The target was a methylated-DNA-protein-cysteine methyltransferase-like protein from Gammaproteobacteria.

Target sequence: MTATFNDQVYSILSQIPAGSVTSYGEIAKLAGYPSHARQVARVLKNLPKDTKLPWHRVLNSRHHIALPIDSPSGQQQRQRLLDEGAQIVGVRVSFPSSSSRLS

Starting nanobody, numbered sequentially along its chain: QVQLQESGGGLVQAGGSLRLSCTTSGRSFIVYVSSWFRQAPGEEREFVGAIDWRDGSTYYADSVKGRFTISRDNAKNTFYLQMNSLKTEDTAVYYCAALIRTPSSNGLLRVYWGQGTQVTVSS

Computed backbone of the complex, before any changes:
């Protein structure tokens, strides 16, 4: 995987606003490598601990938190999404239709 | 419901210029990132550049940096690829793509693609 792929993942990731989510697969598509969802996940896993990039807004294709639920990162993702207005049932994430914070 | 449509492709001589347009249409949507890609016969689809709709910042592949410029017109839901100093290796089908939220997506952003427009650069 080239440095260009990682840079595209970072760029796409940085643009996802609070109150919205996407998936590893959608990022992979827009980065130009539609079959590389696992490589997107690896890029996100390797982010610095103090990153400001919104890795928590990325889910799997079923709209689930993919990180282990009992892990520190999984709990952090859950809490950040809740703070941004998500409804979470188990690992499944959704946003109510009244998410007017898009503006 | 959401559709992207490219236009402006065609035949141009090396050293020339061409401007592509991509218009997003639909009833209700918000575009967050729009990108240009290209694909030559027998090759993988290649990233060309992207624009962030919030602040207008742009990002380019090294192969086109300094020659291609992306811009936008929010009123027309259109973004552009200005291609200058064209080379024969720029010959490809050019596709636009965008990361878009719709009301029915429950906060999930999805990628939508145009159908492509041919750019042919002759020597």

All structures and outcomes described here were computed predictions, not laboratory measurements.

The first design made the substitution L99R in the binder's CDR3, where leucine had rested against target L30. With L99R, the binder was predicted to bind far more loosely than the starting sequence, which remained the template. No reliable pose emerged, but a long, charged side chain was probably a poor partner for a nonpolar leucine.

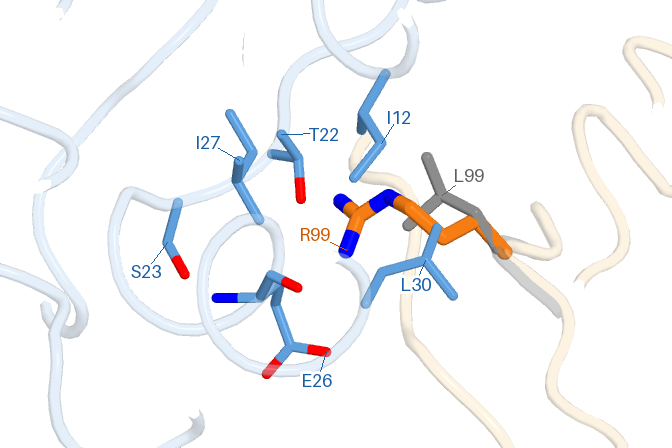
L99R laid onto the earlier pose near target I12, E26 and L30, with the old side chain gray, the new one orange and target residues blue. In every panel, a dashed line is a polar contact in that particular model; the text goes by what most predictions agree on, which may be fewer bonds.

G107Y+L109Y changed two CDR3 residues whose backbones hydrogen-bonded to that of target V21. Binder L109 also bonded through its backbone to target T22 and packed against target I16 and S20. The predicted outcome was a large loss of binding, with no dependable placement of the binder. Paired backbones lie close together and may have left too little room for aromatic rings, though neither substitution was tested alone.

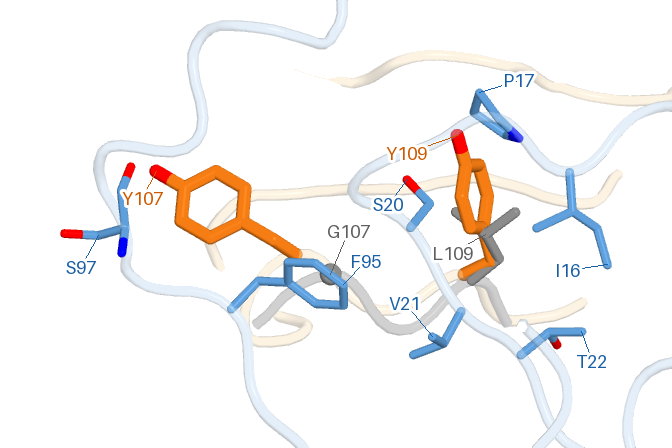
G107Y+L109Y laid onto the earlier pose, beside target I16, S20, V21 and T22.

R101Q replaced a CDR3 arginine that hydrogen-bonded to target S20 and the backbone of target G19 while lying against target L102. For R101Q, predicted binding was steady, and the template was kept. Glutamine preserved the S20 and L102 contacts, suggesting that neither the positive charge nor the G19 bond brought much net benefit.

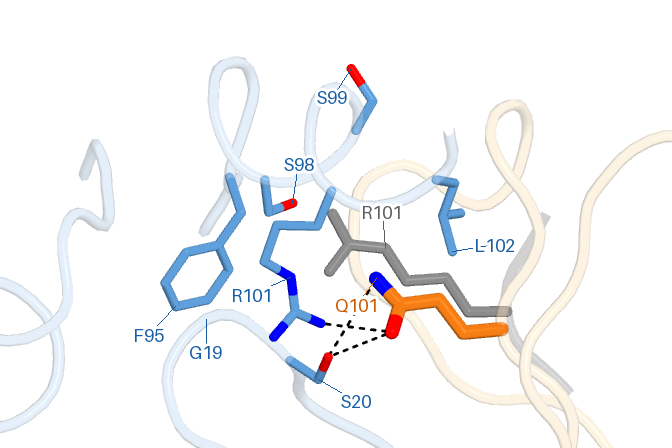
R101Q with target G19, S20 and L102.

A97F enlarged an alanine at the base of CDR3 that had only grazed target L30. This design was predicted to hold the target far more loosely, and it gave no trustworthy pose. The ring may have crowded the interface or the nanobody's own fold, since a light contact need not mean there is space to fill.

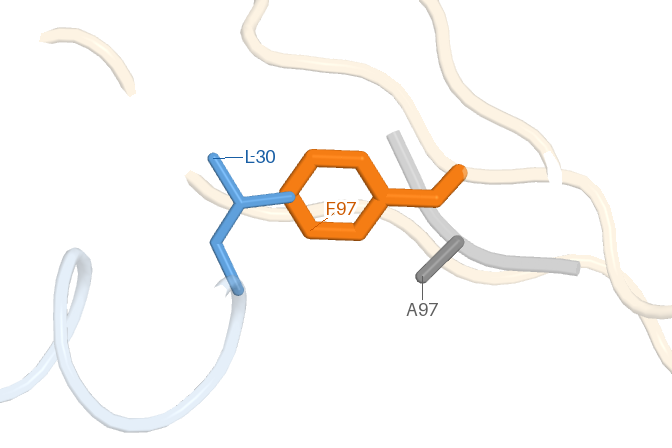
A97F beside target L30.

In CDR1, Y32E replaced a tyrosine that lay against target P17. The modelled outcome was a loss of binding. Glutamate only brushed target P17, S20 and R101, and the pose shifted. New contacts appeared, including hydrogen bonds to target Q15 and Q8, but binder V33, F37 and F47 lost their packing on target L30, G32 and Q8, respectively. Aromatic rings sit well against proline, and this one probably helped set the binder's orientation.

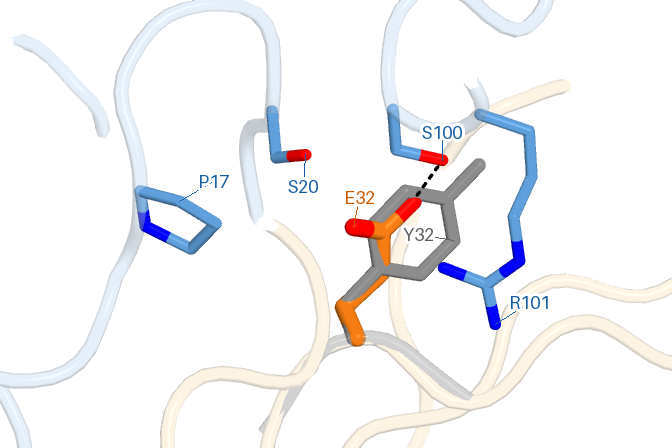
Y32E near target P17, S20 and R101, with the old binder laid onto the new pose.

R110K exchanged one positive residue for another at a CDR3 position in faint contact with target E26 and H63. For R110K, computed binding was about level, so arginine stayed. Lysine just reached E26, consistent with a peripheral side chain whose exact shape mattered little.

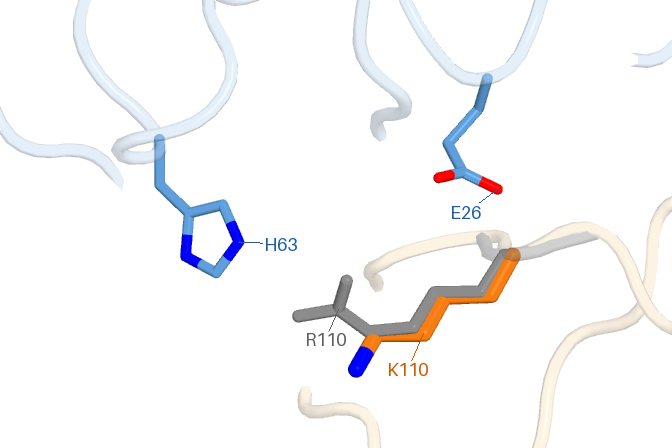
R110K with target E26 and H63.

Next door, V111N altered a valine that packed against target E26 and hydrogen-bonded to it through the binder's backbone. With V111N, the binder was expected to bind much more loosely, and no convincing pose was found. Asparagine is near valine in size, so the likely problem was a polar amide in place of a branched, nonpolar surface.

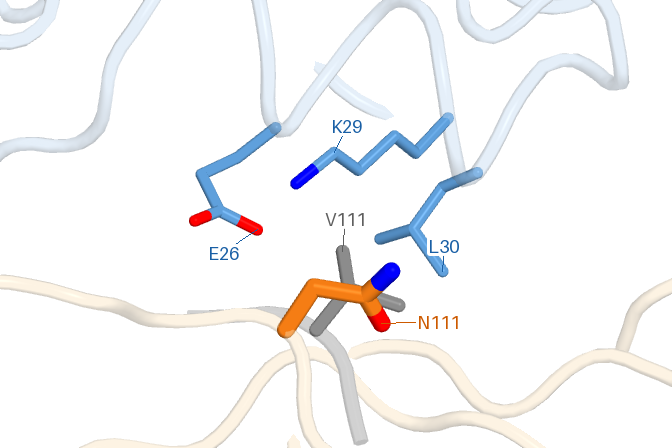
V111N with target E26, K29 and L30.

G107F+L109W returned to the CDR3 glycine and leucine that paired with the backbone of target V21, the leucine also touching target I16 and S20. The predicted outcome was a large loss of binding, again without a reliable pose. These rings lacked tyrosine's hydroxyl, which pointed to bulk at one or both positions as the shared difficulty.

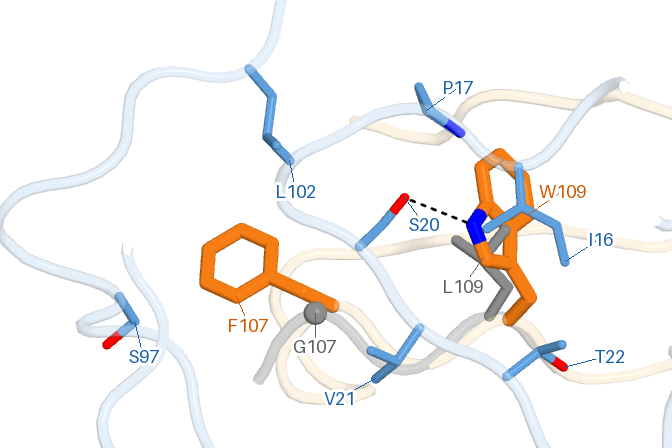
G107F+L109W with target I16, S20, V21 and T22.

N106R changed a CDR3 asparagine that shared a backbone hydrogen bond with target F95. For N106R, predicted binding was essentially unchanged, and the substitution was not retained. Arginine only skimmed F95 and the bond disappeared, so that link was apparently dispensable.

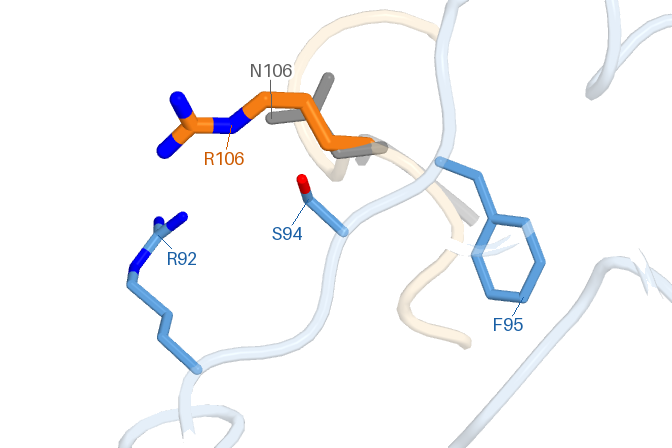
N106R with target R92, S94 and F95.

I30E+R101L altered two binder residues, in CDR1 and CDR3, that both leaned on target L102, the arginine also bonding to target G19 and S20. With this pair, the binder was predicted to bind more tightly, and the design became the template. Binder L101 kept the L102 packing without the hydrogen bonds, while E30 touched L102 only lightly. Binder S28 gained a bond to the L102 backbone and R110 settled against target E26, although some packing on target Q15, L30 and I16 was lost. Removing a positive charge and adding a negative one may have suited the neighborhood of the target's own R101, but the credit could not be divided.

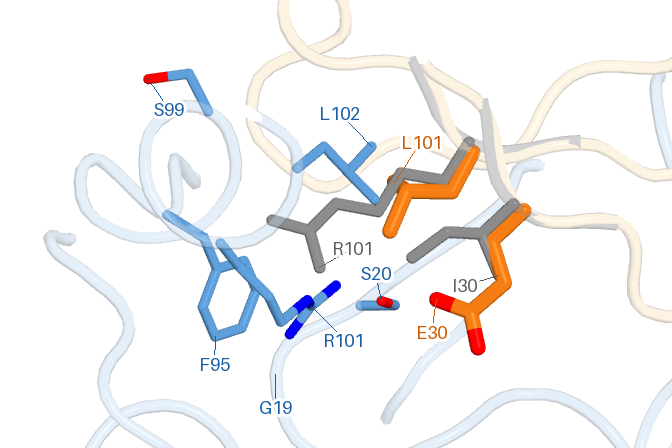
I30E+R101L with target G19, S20, R101 and L102.

On that template, P103R replaced a CDR3 proline that sat against target L102. The computed outcome was a gain in binding, and the substitution was carried forward. Arginine packed against target S99 and hydrogen-bonded to it through its own backbone. Proline restricts the backbone and lacks an amide hydrogen, so replacing it plausibly let the loop fit the target's C-terminal tail better.

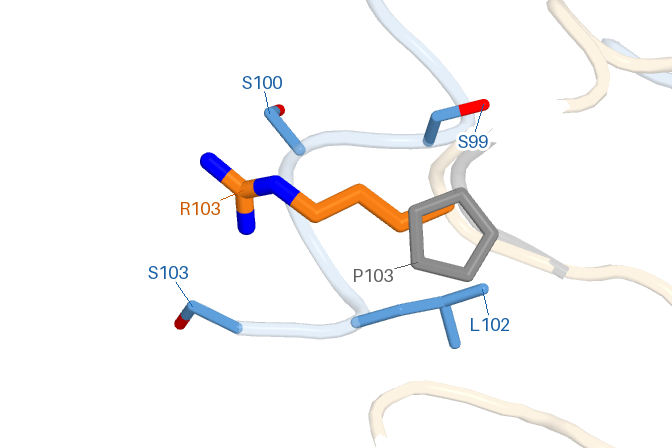
P103R with target S99, S100, L102 and S103.

G107A+V111A added a methyl group to the binder glycine paired with target V21 and trimmed the valine that now touched target E26 and L30. For this pair, predicted binding was lower. Both positions kept their backbone bonds, while A107 added contacts with target F95 and S98, and A111 packed on target K29 and L30. Binder L99 and W113 also gained contacts. However, target R101 lost the salt bridge from binder E30 and the hydrogen bond from binder Y32 that the template had by then acquired, and binder F37 left target L30. These losses may have outweighed the additions, with either substitution responsible.

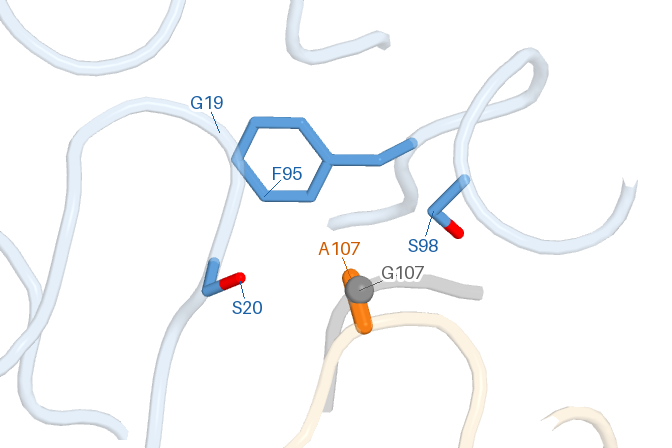
G107A with target G19, S20, F95 and S98.

V111W put tryptophan in place of the same valine against target E26 and L30. The binder was predicted to bind far more loosely and could not be placed with confidence. Taken with the asparagine result, this suggested that the target helix here suited a compact, nonpolar partner.

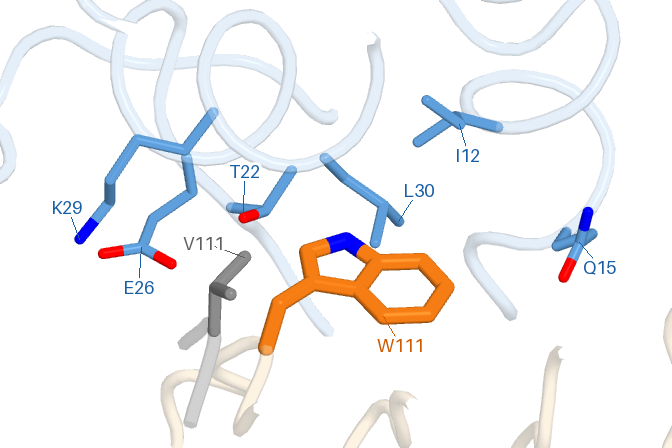
V111W with target T22, E26, K29 and L30.

S28D introduced an acid into CDR1, where serine had rested on target L102. The predicted outcome was a gain in binding, and D28 joined the template. Aspartate itself hardly reached L102. Binder L99 regained target L30 and binder L101 packed against target R101, while CDR3 backbone bonds to target S99 and F95 disappeared. Extra negative charge near target R101 may have helped, but the direct contacts did not explain the gain.

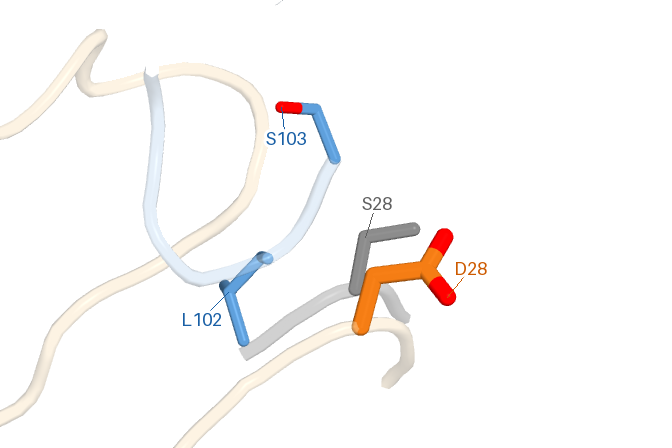
S28D with target L102 and S103.

V33I+R54Y changed a CDR1 valine packed against target Q15 and L30 and a CDR2 arginine that by now only grazed target S14 and Q15. For V33I+R54Y, modelled binding was much lower. Isoleucine kept the valine's contacts and added target I12, and tyrosine scarcely met Q15. Farther away, binder V111 lost target L30 and binder R103 lost a hydrogen bond to the backbone of target L102. Added bulk may have nudged CDR3 out of position, though these modest changes did not fully account for so large a drop.

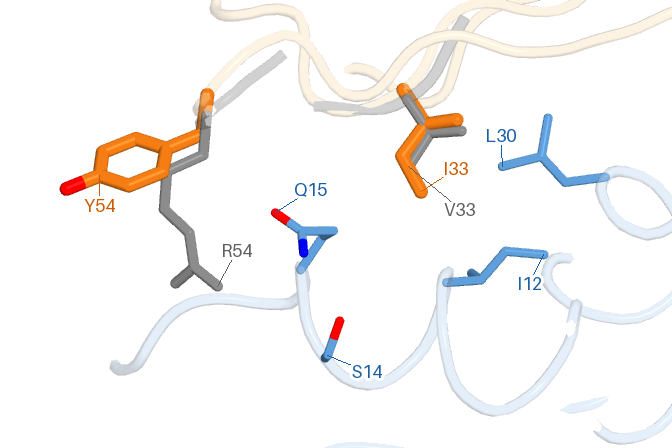
V33I+R54Y with target I12, S14, Q15 and L30.

R103P restored the original proline where the template's arginine hydrogen-bonded to the backbone of target L102. With R103P, the binder was predicted to bind far more loosely. Proline made only a glancing contact with target S97, and binder E30, Y32 and L101 all lost their hold on target R101. This supported the idea that the loop's shape at position 103 affected how its neighbors met the target's tail.

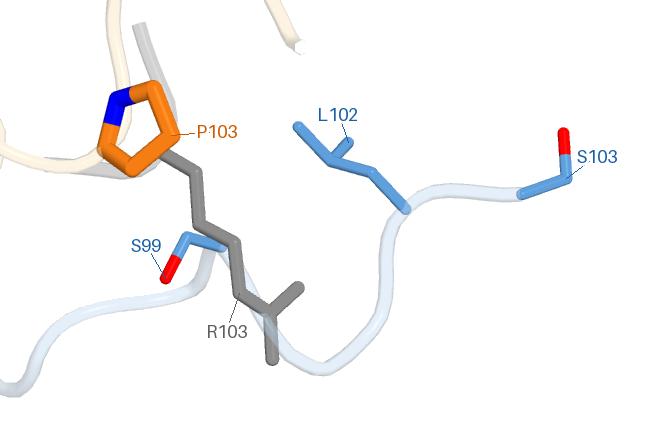
R103P with target S99, L102 and S103.

L108I+R110N changed a CDR3 leucine lying against target V21 and H63 and the arginine in slight contact with target E26. The computed outcome was a gain in binding, making this design the template. Isoleucine retained only the H63 packing, asparagine still just brushed E26, and binder R103 lost its bond to target L102, so the contacts offered no explanation. Isoleucine's preference for an extended backbone might have steadied the segment paired with target V21, but neither substitution was isolated.

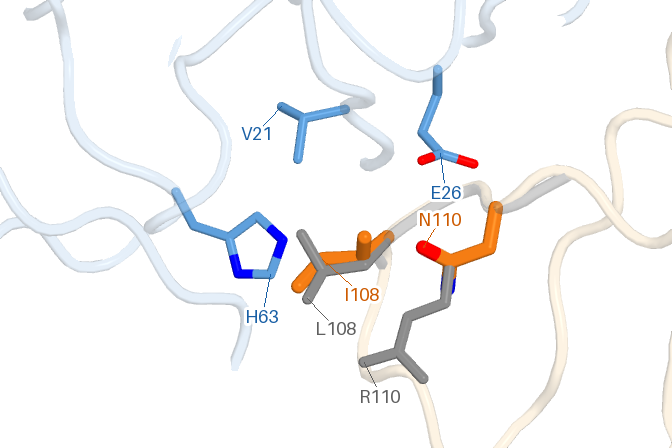
L108I+R110N with target V21, E26 and H63.

W53T removed a large CDR2 ring that had only marginal contact with target Q15. For W53T, predicted binding was steady, and tryptophan stayed. Threonine touched Q15 just as lightly, while binder Y32 lost its packing on Q15 and binder D52 its bond to target S11. The ring apparently contributed little.

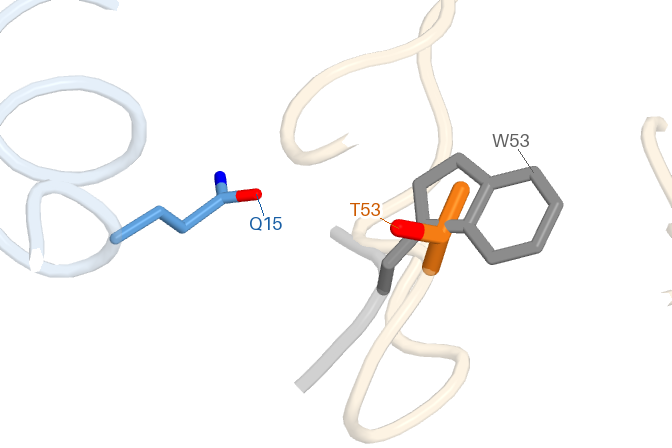
W53T beside target Q15.

D55S removed a negative charge from another CDR2 position at the fringe of target Q15. This design was predicted to bind much like the template and was not carried forward. Serine made no consistent contact with the target, as would fit a position at the edge of the interface.

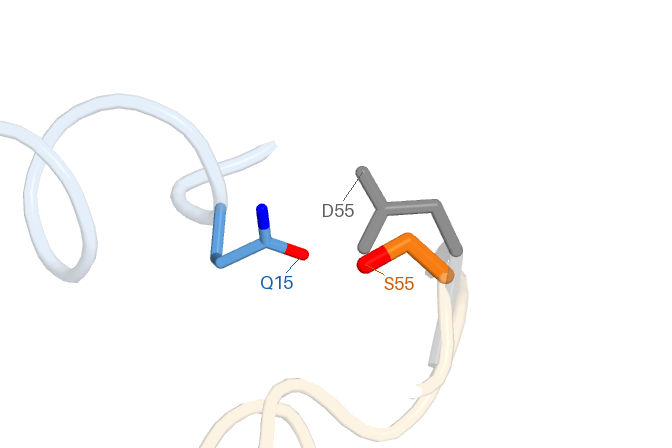
D55S beside target Q15.

The best design overall carried S28D+I30E+R101L+P103R+L108I+R110N. It was predicted to bind far better than the starting nanobody, and its interface was modelled with confidence.

Final sequence: QVQLQESGGGLVQAGGSLRLSCTTSGRDFEVYVSSWFRQAPGEEREFVGAIDWRDGSTYYADSVKGRFTISRDNAKNTFYLQMNSLKTEDTAVYYCAALILTRSSNGILNVYWGQGTQVTVSS

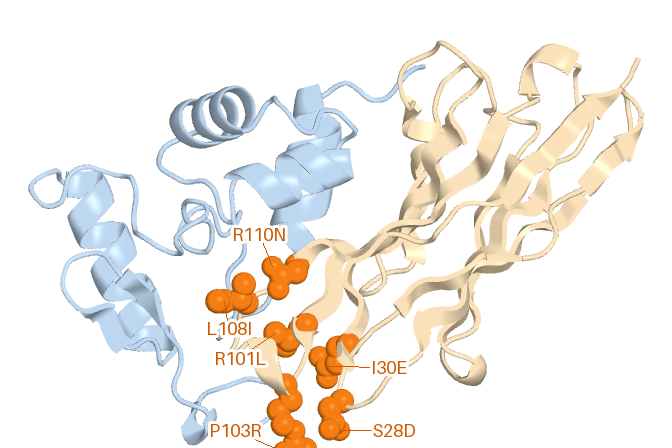
The whole final complex, with the target pale blue, the binder pale orange and side chains that differ from the start as orange spheres.

The predictions favored a binder whose CDR3 lay closely along the target, with G107, L109 and V111 making backbone hydrogen bonds to target V21, T22 and E26. That segment did best with glycine at 107 and moderate aliphatic side chains at 108, 109 and 111. Beside it, binder V33 and F37 covered target L30 with nonpolar surface, while binder F47, D52 and Y59 met the target helix bearing Q8, S11 and Q15. Toward the target's tail, the preferred binder had acids at 28 and 30, leucine at 101, arginine rather than proline at 103, and tyrosine at 32 against target P17. In that arrangement, binder E30, Y32 and L101 engaged target R101 through a salt bridge, a hydrogen bond and packing.

The predictions disfavored paired aromatic rings at binder positions 107 and 109, phenylalanine at 97, arginine at 99, glutamate at 32, and asparagine or tryptophan at 111, as well as G107A+V111A and V33I+R54Y. The single substitutions at 53, 55, 106 and 110 made little difference. Overall, predicted binding was best served by preserving the snug nonpolar center and its backbone pairing while adjusting charge and loop shape around them.